User: The target is a bacterial TfoX/Sxy family protein, or possibly one domain of it: MAWKKPPESLIKAFLAALPDDPQAQRRKMFGFPCCFVNGQMFTGVHQDSVVVRLPQEQRDELIASGGAPFVPMPGRTMKEYIVVPVALQSDPAGLALWISKAFDYARSLPPKAATNPGGPRAAPRRRPVLPS

The starting binder is this nanobody: QVQLQESGGGLVQPGGSLRLSCAASGFTFSILLMRWYRQAPGEEREFVAFILIRNGRTNYADSVKGRFTISRDNGKNTLYLQMNSLKPEDTAVYFCVAFTNSYKTSWGQGTQVTVSS

Where do they meet?

Reply: The nanobody sits against a target helix carrying Gln56, Asp60, Ile63 and Ala64, and the following loop, from Gly66 to Pro72. Numbering is sequential along each chain, with no antibody scheme. All structures and binding outcomes here are computed, and none has been checked by experiment.

User: What does tyrosine in place of the binder's Arg35 do?

Reply: It brings a large predicted loss. Arg35, in CDR1, hydrogen-bonds to the backbone of target Ile63 and Gly67 and rests against Gly66. With tyrosine, no reliable binding arrangement emerges. Arginine can donate hydrogen bonds to several backbone carbonyls at once, which a rigid ring with one hydroxyl probably cannot match. The starting design remains the reference, the best so far.

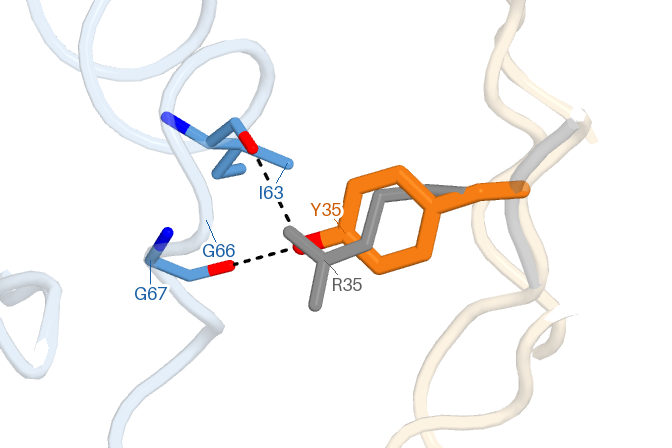
Tyrosine in place of Arg35 near target Ile63, Gly66 and Gly67, with the old side chain gray, the new one orange and target residues blue. The close-ups each come from a single predicted structure, whose polar contacts are dashed; only those that persist from model to model count as bonds in the text.

User: And tyrosine in place of Leu33, also in CDR1?

Reply: That design ranks far worse. Leu33 lies against the target's Ile63, Ala68 and Pro69, whereas the mutant has no convincing placement on the target. This nonpolar patch may lack room for a large ring.

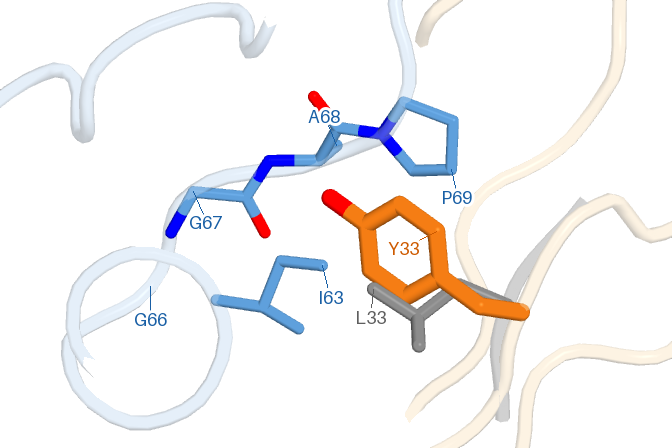
Tyrosine in place of Leu33, overlaid on the reference pose, with target Ile63, Ala68 and Pro69.

User: How about leucine in place of Phe50, in CDR2?

Reply: The predicted effect is strongly negative. Phe50 covers Asp60, Ile63 and Ala64 on the target helix, and with leucine the position of the whole binder becomes uncertain. Greasiness alone seems insufficient, so the broad, flat ring probably matters.

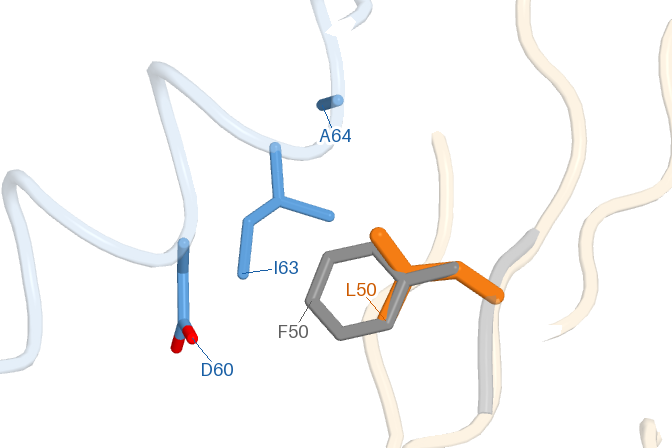
Leucine in place of Phe50, overlaid on the reference pose, with target Asp60, Ile63 and Ala64.

User: What about leucine in place of Thr100, in CDR3?

Reply: It is a predicted gain, and this design becomes the reference. Neither residue touches the target consistently, so the contacts do not explain the result.

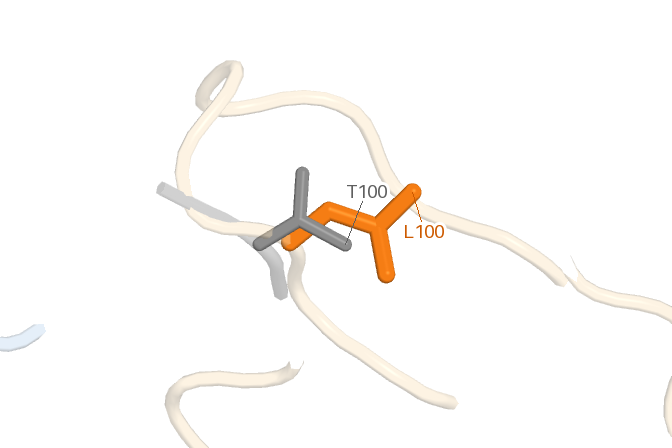
Leucine in place of Thr100, with no target residue near enough to draw.

User: What happens with valine in place of Leu33?

Reply: It is expected to enhance affinity, and joins Leu100 in the new reference. Valine keeps the contacts with target Ile63 and Ala68 but gives up Pro69. Elsewhere, the binder's framework Tyr37 gains a hydrogen bond to the backbone of target Ala64, and its Leu52 picks up contact with Ile63. Binder Tyr103 swaps its bond to the target's Val71 backbone for one to His46. Together with the tyrosine result, this suggests that a compact residue at 33 lets its neighbors settle against the target.

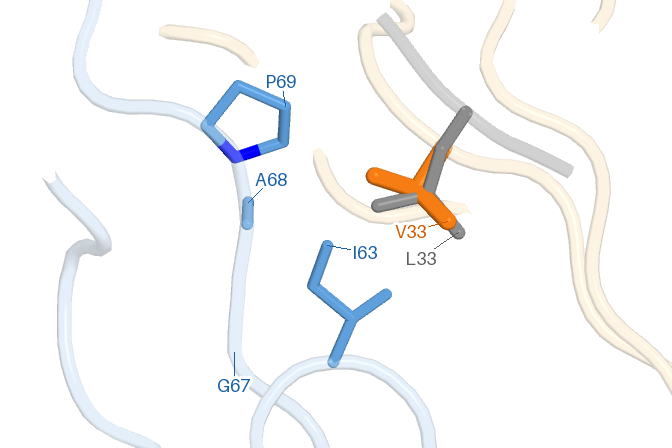
Valine in place of Leu33, with target Ile63, Ala68 and Pro69.

User: And glutamine in place of Arg54, in CDR2?

Reply: The design ranks about the same. Arginine leans on target Thr77, and glutamine hydrogen-bonds to it instead. The new bond brings no evident advantage, so the reference keeps Arg54.

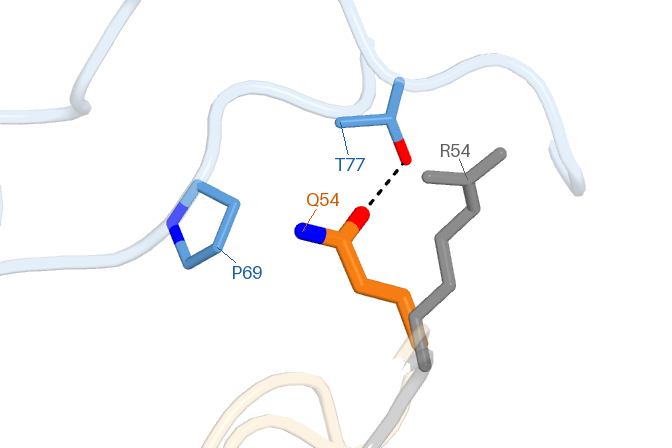
Glutamine in place of Arg54, with target Pro69 and Thr77.

User: What does glutamate in place of Tyr103, in CDR3, do?

Reply: It is inferior by the score. In this reference, Tyr103 hydrogen-bonds to target His46 and lies against Gln47, Ser49 and Val83. Glutamate holds no lasting contact, though binder Val33 recovers target Pro69. A charged side chain is probably a poor substitute for a ring on this partly nonpolar surface.

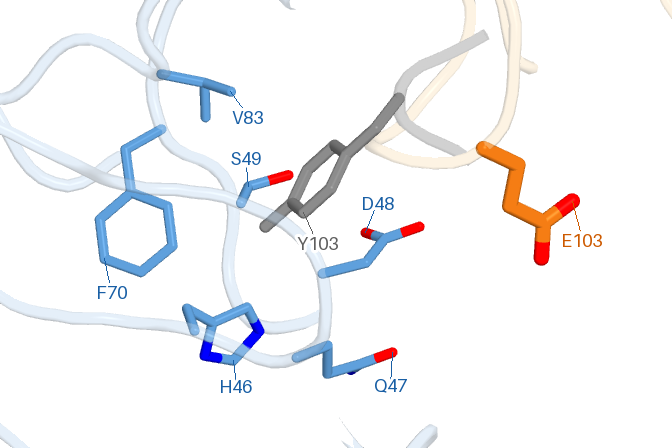
Glutamate in place of Tyr103, with target His46, Gln47, Ser49 and Val83.

User: How does threonine in place of Arg57, in CDR2, fare?

Reply: It is expected to reduce affinity sharply. Arg57 forms a salt bridge with target Asp60 and touches Gln56. Threonine, short and neutral, engages neither, and binder Arg54 also loses target Thr77. The charge pair is likely an important anchor.

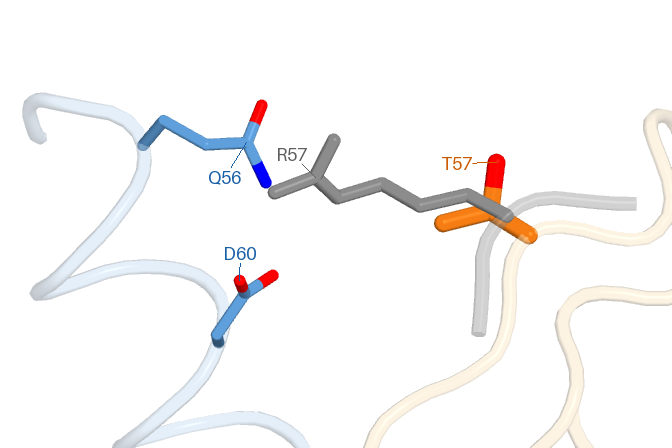
Threonine in place of Arg57, with target Gln56 and Asp60.

User: And threonine in place of Phe99, in CDR3?

Reply: That gives a large predicted gain, and Thr99 enters the reference alongside Val33 and Leu100. Both side chains touch target Ala68, so the visible differences lie elsewhere. Binder Val33 regains target Pro69. Binder Tyr103 leaves the target's His46 and Ser49, rests on Ala68 and again bonds to the Val71 backbone. Removing the bulky ring may give these neighbors room to approach the target loop.

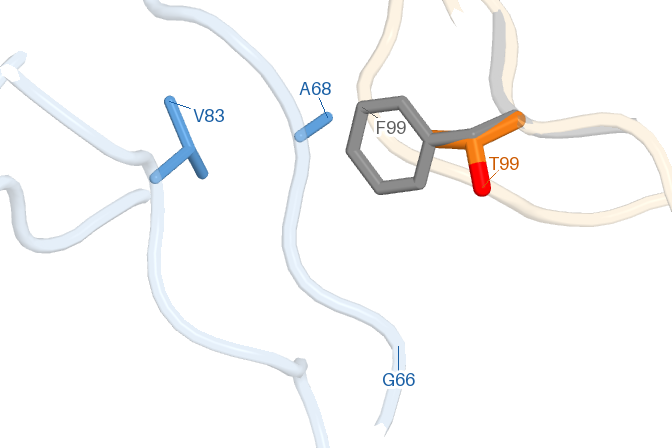
Threonine in place of Phe99, with target Gly66, Ala68 and Val83.

User: What about tyrosine in place of Thr99?

Reply: The predicted effect is negative. Tyrosine still touches target Ala68, but binder Tyr103 leaves that residue for Ser49. The binder's Val33 also loses target Pro69, and its Asn59 no longer rests on Asp60. This partly reverses the previous shift, supporting the idea that a ring at 99 crowds the interface.

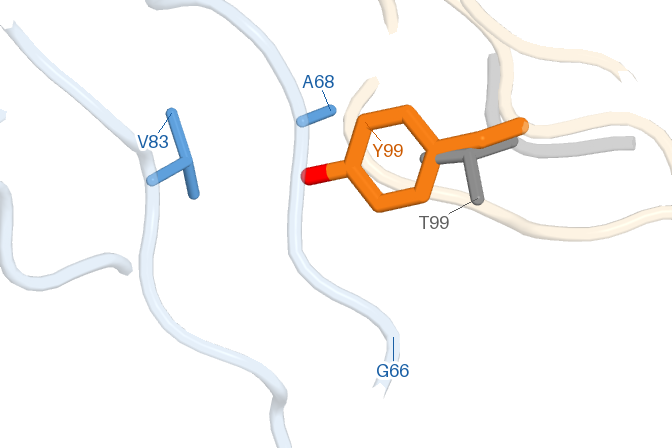
Tyrosine in place of Thr99, with target Gly66, Ala68 and Val83.

User: How does leucine in place of Tyr103 compare?

Reply: It ranks worse. Tyr103 now spans target Ala68 and Val83 while bonding to the Val71 backbone, and leucine retains only Val83. The binder's Val33 and Thr99 both lose Ala68 too, so tyrosine may help hold the nanobody against the loop.

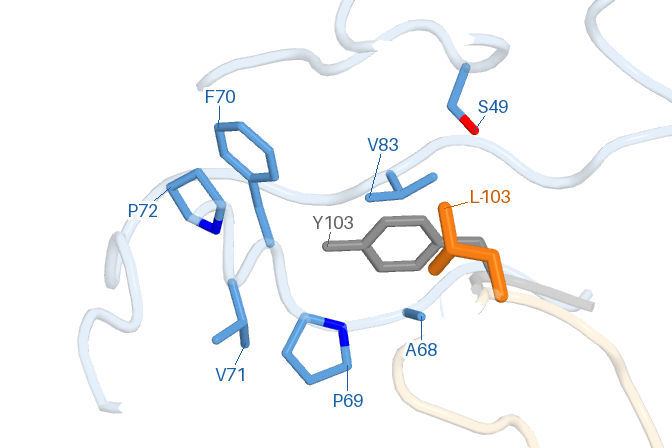
Leucine in place of Tyr103, with target Ala68, Val71 and Val83.

User: And tryptophan in place of Tyr103?

Reply: The result is a large predicted loss. Tryptophan spreads over target Ala68, Pro69, Phe70, Val71 and Val83, but lacks the backbone hydrogen bond. Wider contact need not mean a better fit, although the contacts do not explain why the drop is so steep.

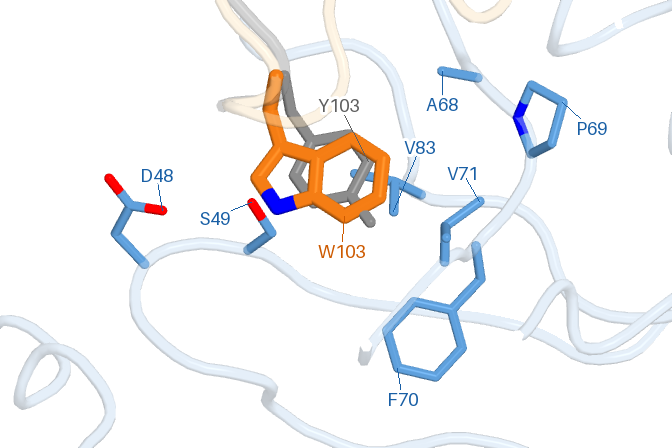
Tryptophan in place of Tyr103, with target Ala68, Pro69, Phe70, Val71 and Val83.

User: What does phenylalanine in place of Leu52, in CDR2, do?

Reply: It is inferior by the score. Either residue touches target Ile63 and Pro69, but with phenylalanine, binder Val33 loses target Ala68 and binder Asn59 stops resting on Asp60. The larger ring may nudge its neighbors out of position.

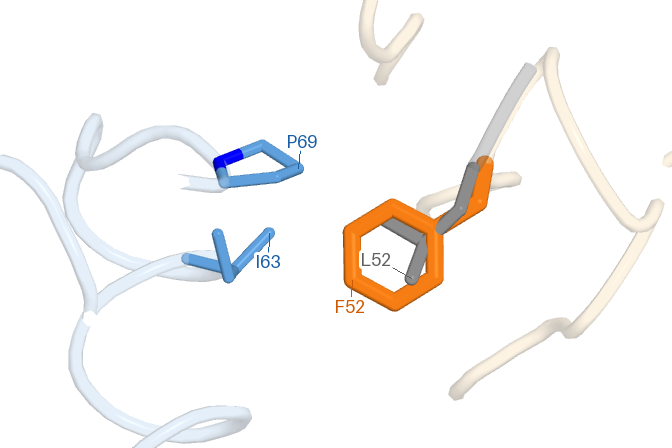
Phenylalanine in place of Leu52, with target Ile63 and Pro69.

User: How about alanine in place of Tyr103?

Reply: Alanine is expected to reduce affinity. It only grazes target Ser49, Val83 and Val86, with no Ala68 contact or Val71 bond. Binder Val33 picks up target Ile63, apparently too little to make up for the missing ring and hydroxyl.

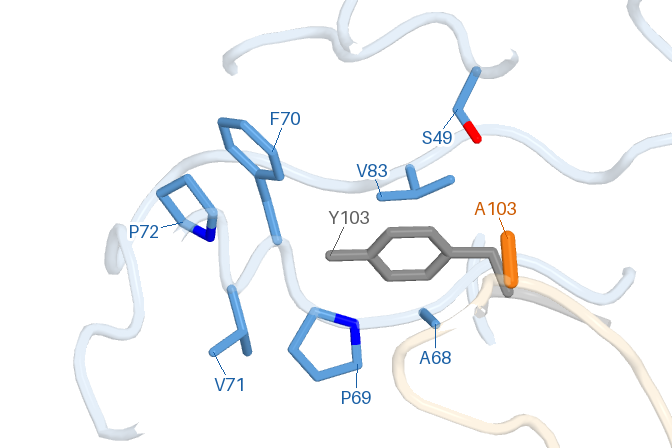
Alanine in place of Tyr103, with target Ser49, Ala68, Val71 and Val83.

User: And lysine in place of Tyr103?

Reply: This is a predicted loss. Lysine lies along target Ser49 and Val83, without the tyrosine's links to Ala68 and Val71. It can donate hydrogen bonds, but its flexible chain seems not to place the donor where the loop can use it.

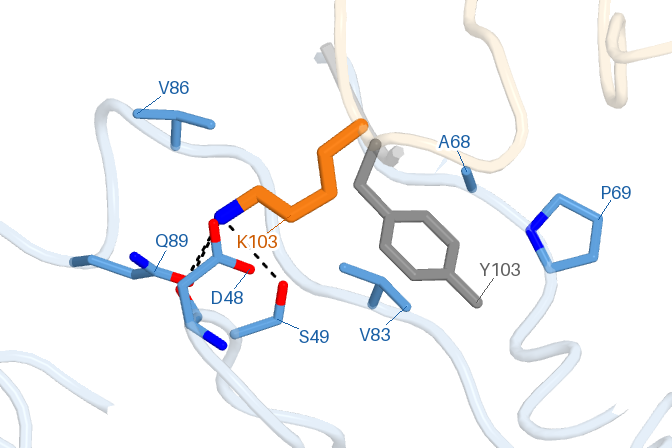
Lysine in place of Tyr103, with target Ser49, Ala68 and Val83.

User: What happens with phenylalanine in place of Tyr103?

Reply: The design ranks worse. The ring touches target Phe70 and Val83, but the Val71 bond and Ala68 contact disappear. Binder Val33 also loses target Ala68, and binder Arg35 loses its bond to the Gly66 backbone. Since only the hydroxyl is removed, this is the most direct sign that it helps position the ring.

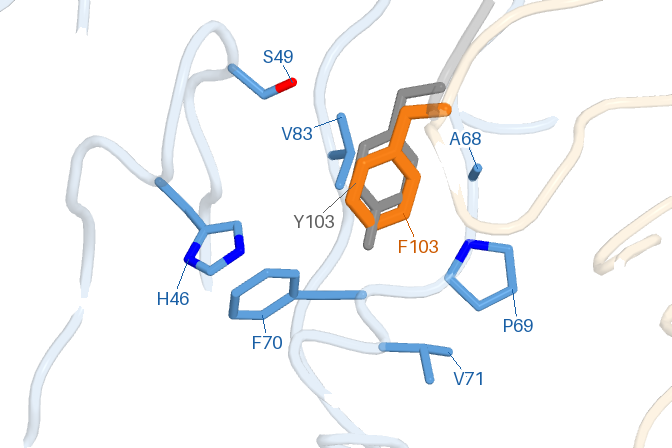
Phenylalanine in place of Tyr103, with target Ala68, Phe70, Val71 and Val83.

User: What about valine in place of Tyr103?

Reply: Its predicted effect is negative. Valine merely brushes target Ser49 and Val86, and binder Thr99 comes away from target Ala68. It appears too short to reach the loop that tyrosine holds.

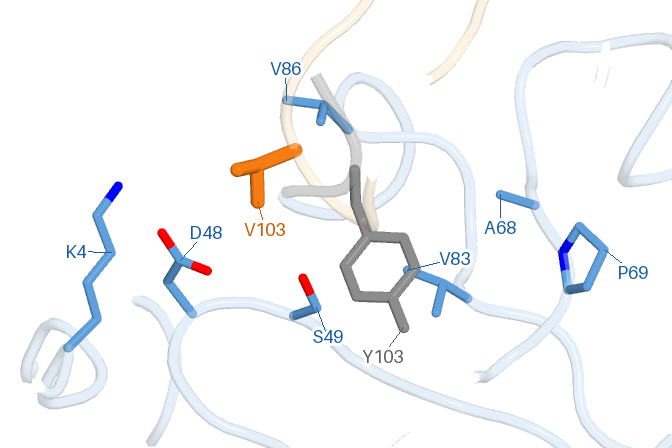
Valine in place of Tyr103, with target Ser49, Ala68, Val83 and Val86.

User: And isoleucine in place of Tyr103?

Reply: It is inferior by the score. Isoleucine meets target Asp48 and Val86 instead of Ala68 and Val83, and its side chain cannot hydrogen-bond to Val71. Those alternative contacts seem not to replace tyrosine's, and the reference stands.

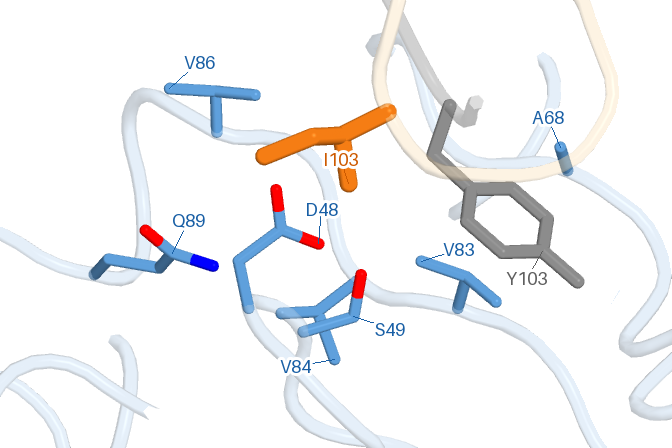
Isoleucine in place of Tyr103, with target Asp48, Ala68, Val83 and Val86.

User: Which design is best overall?

Reply: The one with valine in place of Leu33, threonine in place of Phe99 and leucine in place of Thr100. It ranks far better than the start, and its interface is predicted with confidence.

Its sequence is: QVQLQESGGGLVQPGGSLRLSCAASGFTFSILVMRWYRQAPGEEREFVAFILIRNGRTNYADSVKGRFTISRDNGKNTLYLQMNSLKPEDTAVYFCVATLNSYKTSWGQGTQVTVSS

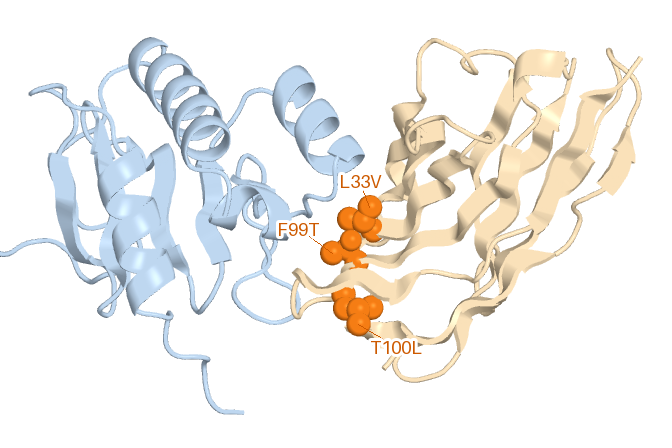
The final complex, with the target pale blue, the binder pale orange and the side chains that differ from the start as orange spheres.

User: So what does this target want from a binder?

Reply: The predictions favor well-placed polar anchors around a snug nonpolar patch. Binder Arg35 supplies hydrogen bonds to the target backbone at Ile63, Gly66 and Gly67, and Arg57 supplies a long, positive partner for Asp60. Tyr103 bridges target Ala68 and Val83 and bonds to the Val71 backbone, and every replacement tried there ranks worse.

Between these anchors, the predictions favor an aromatic ring at binder position 50, against the helix, and leucine at 52, against target Ile63 and Pro69. Positions 33 and 99, facing target Ala68, do best with compact valine and threonine. Leucine is preferred at 100 for reasons the contacts do not reveal, and 54 accepts arginine or glutamine.

They argue against bulky rings at binder positions 33, 52 and 99, against shrinking Phe50, and against giving up an anchor, even for a side chain that touches more of the target.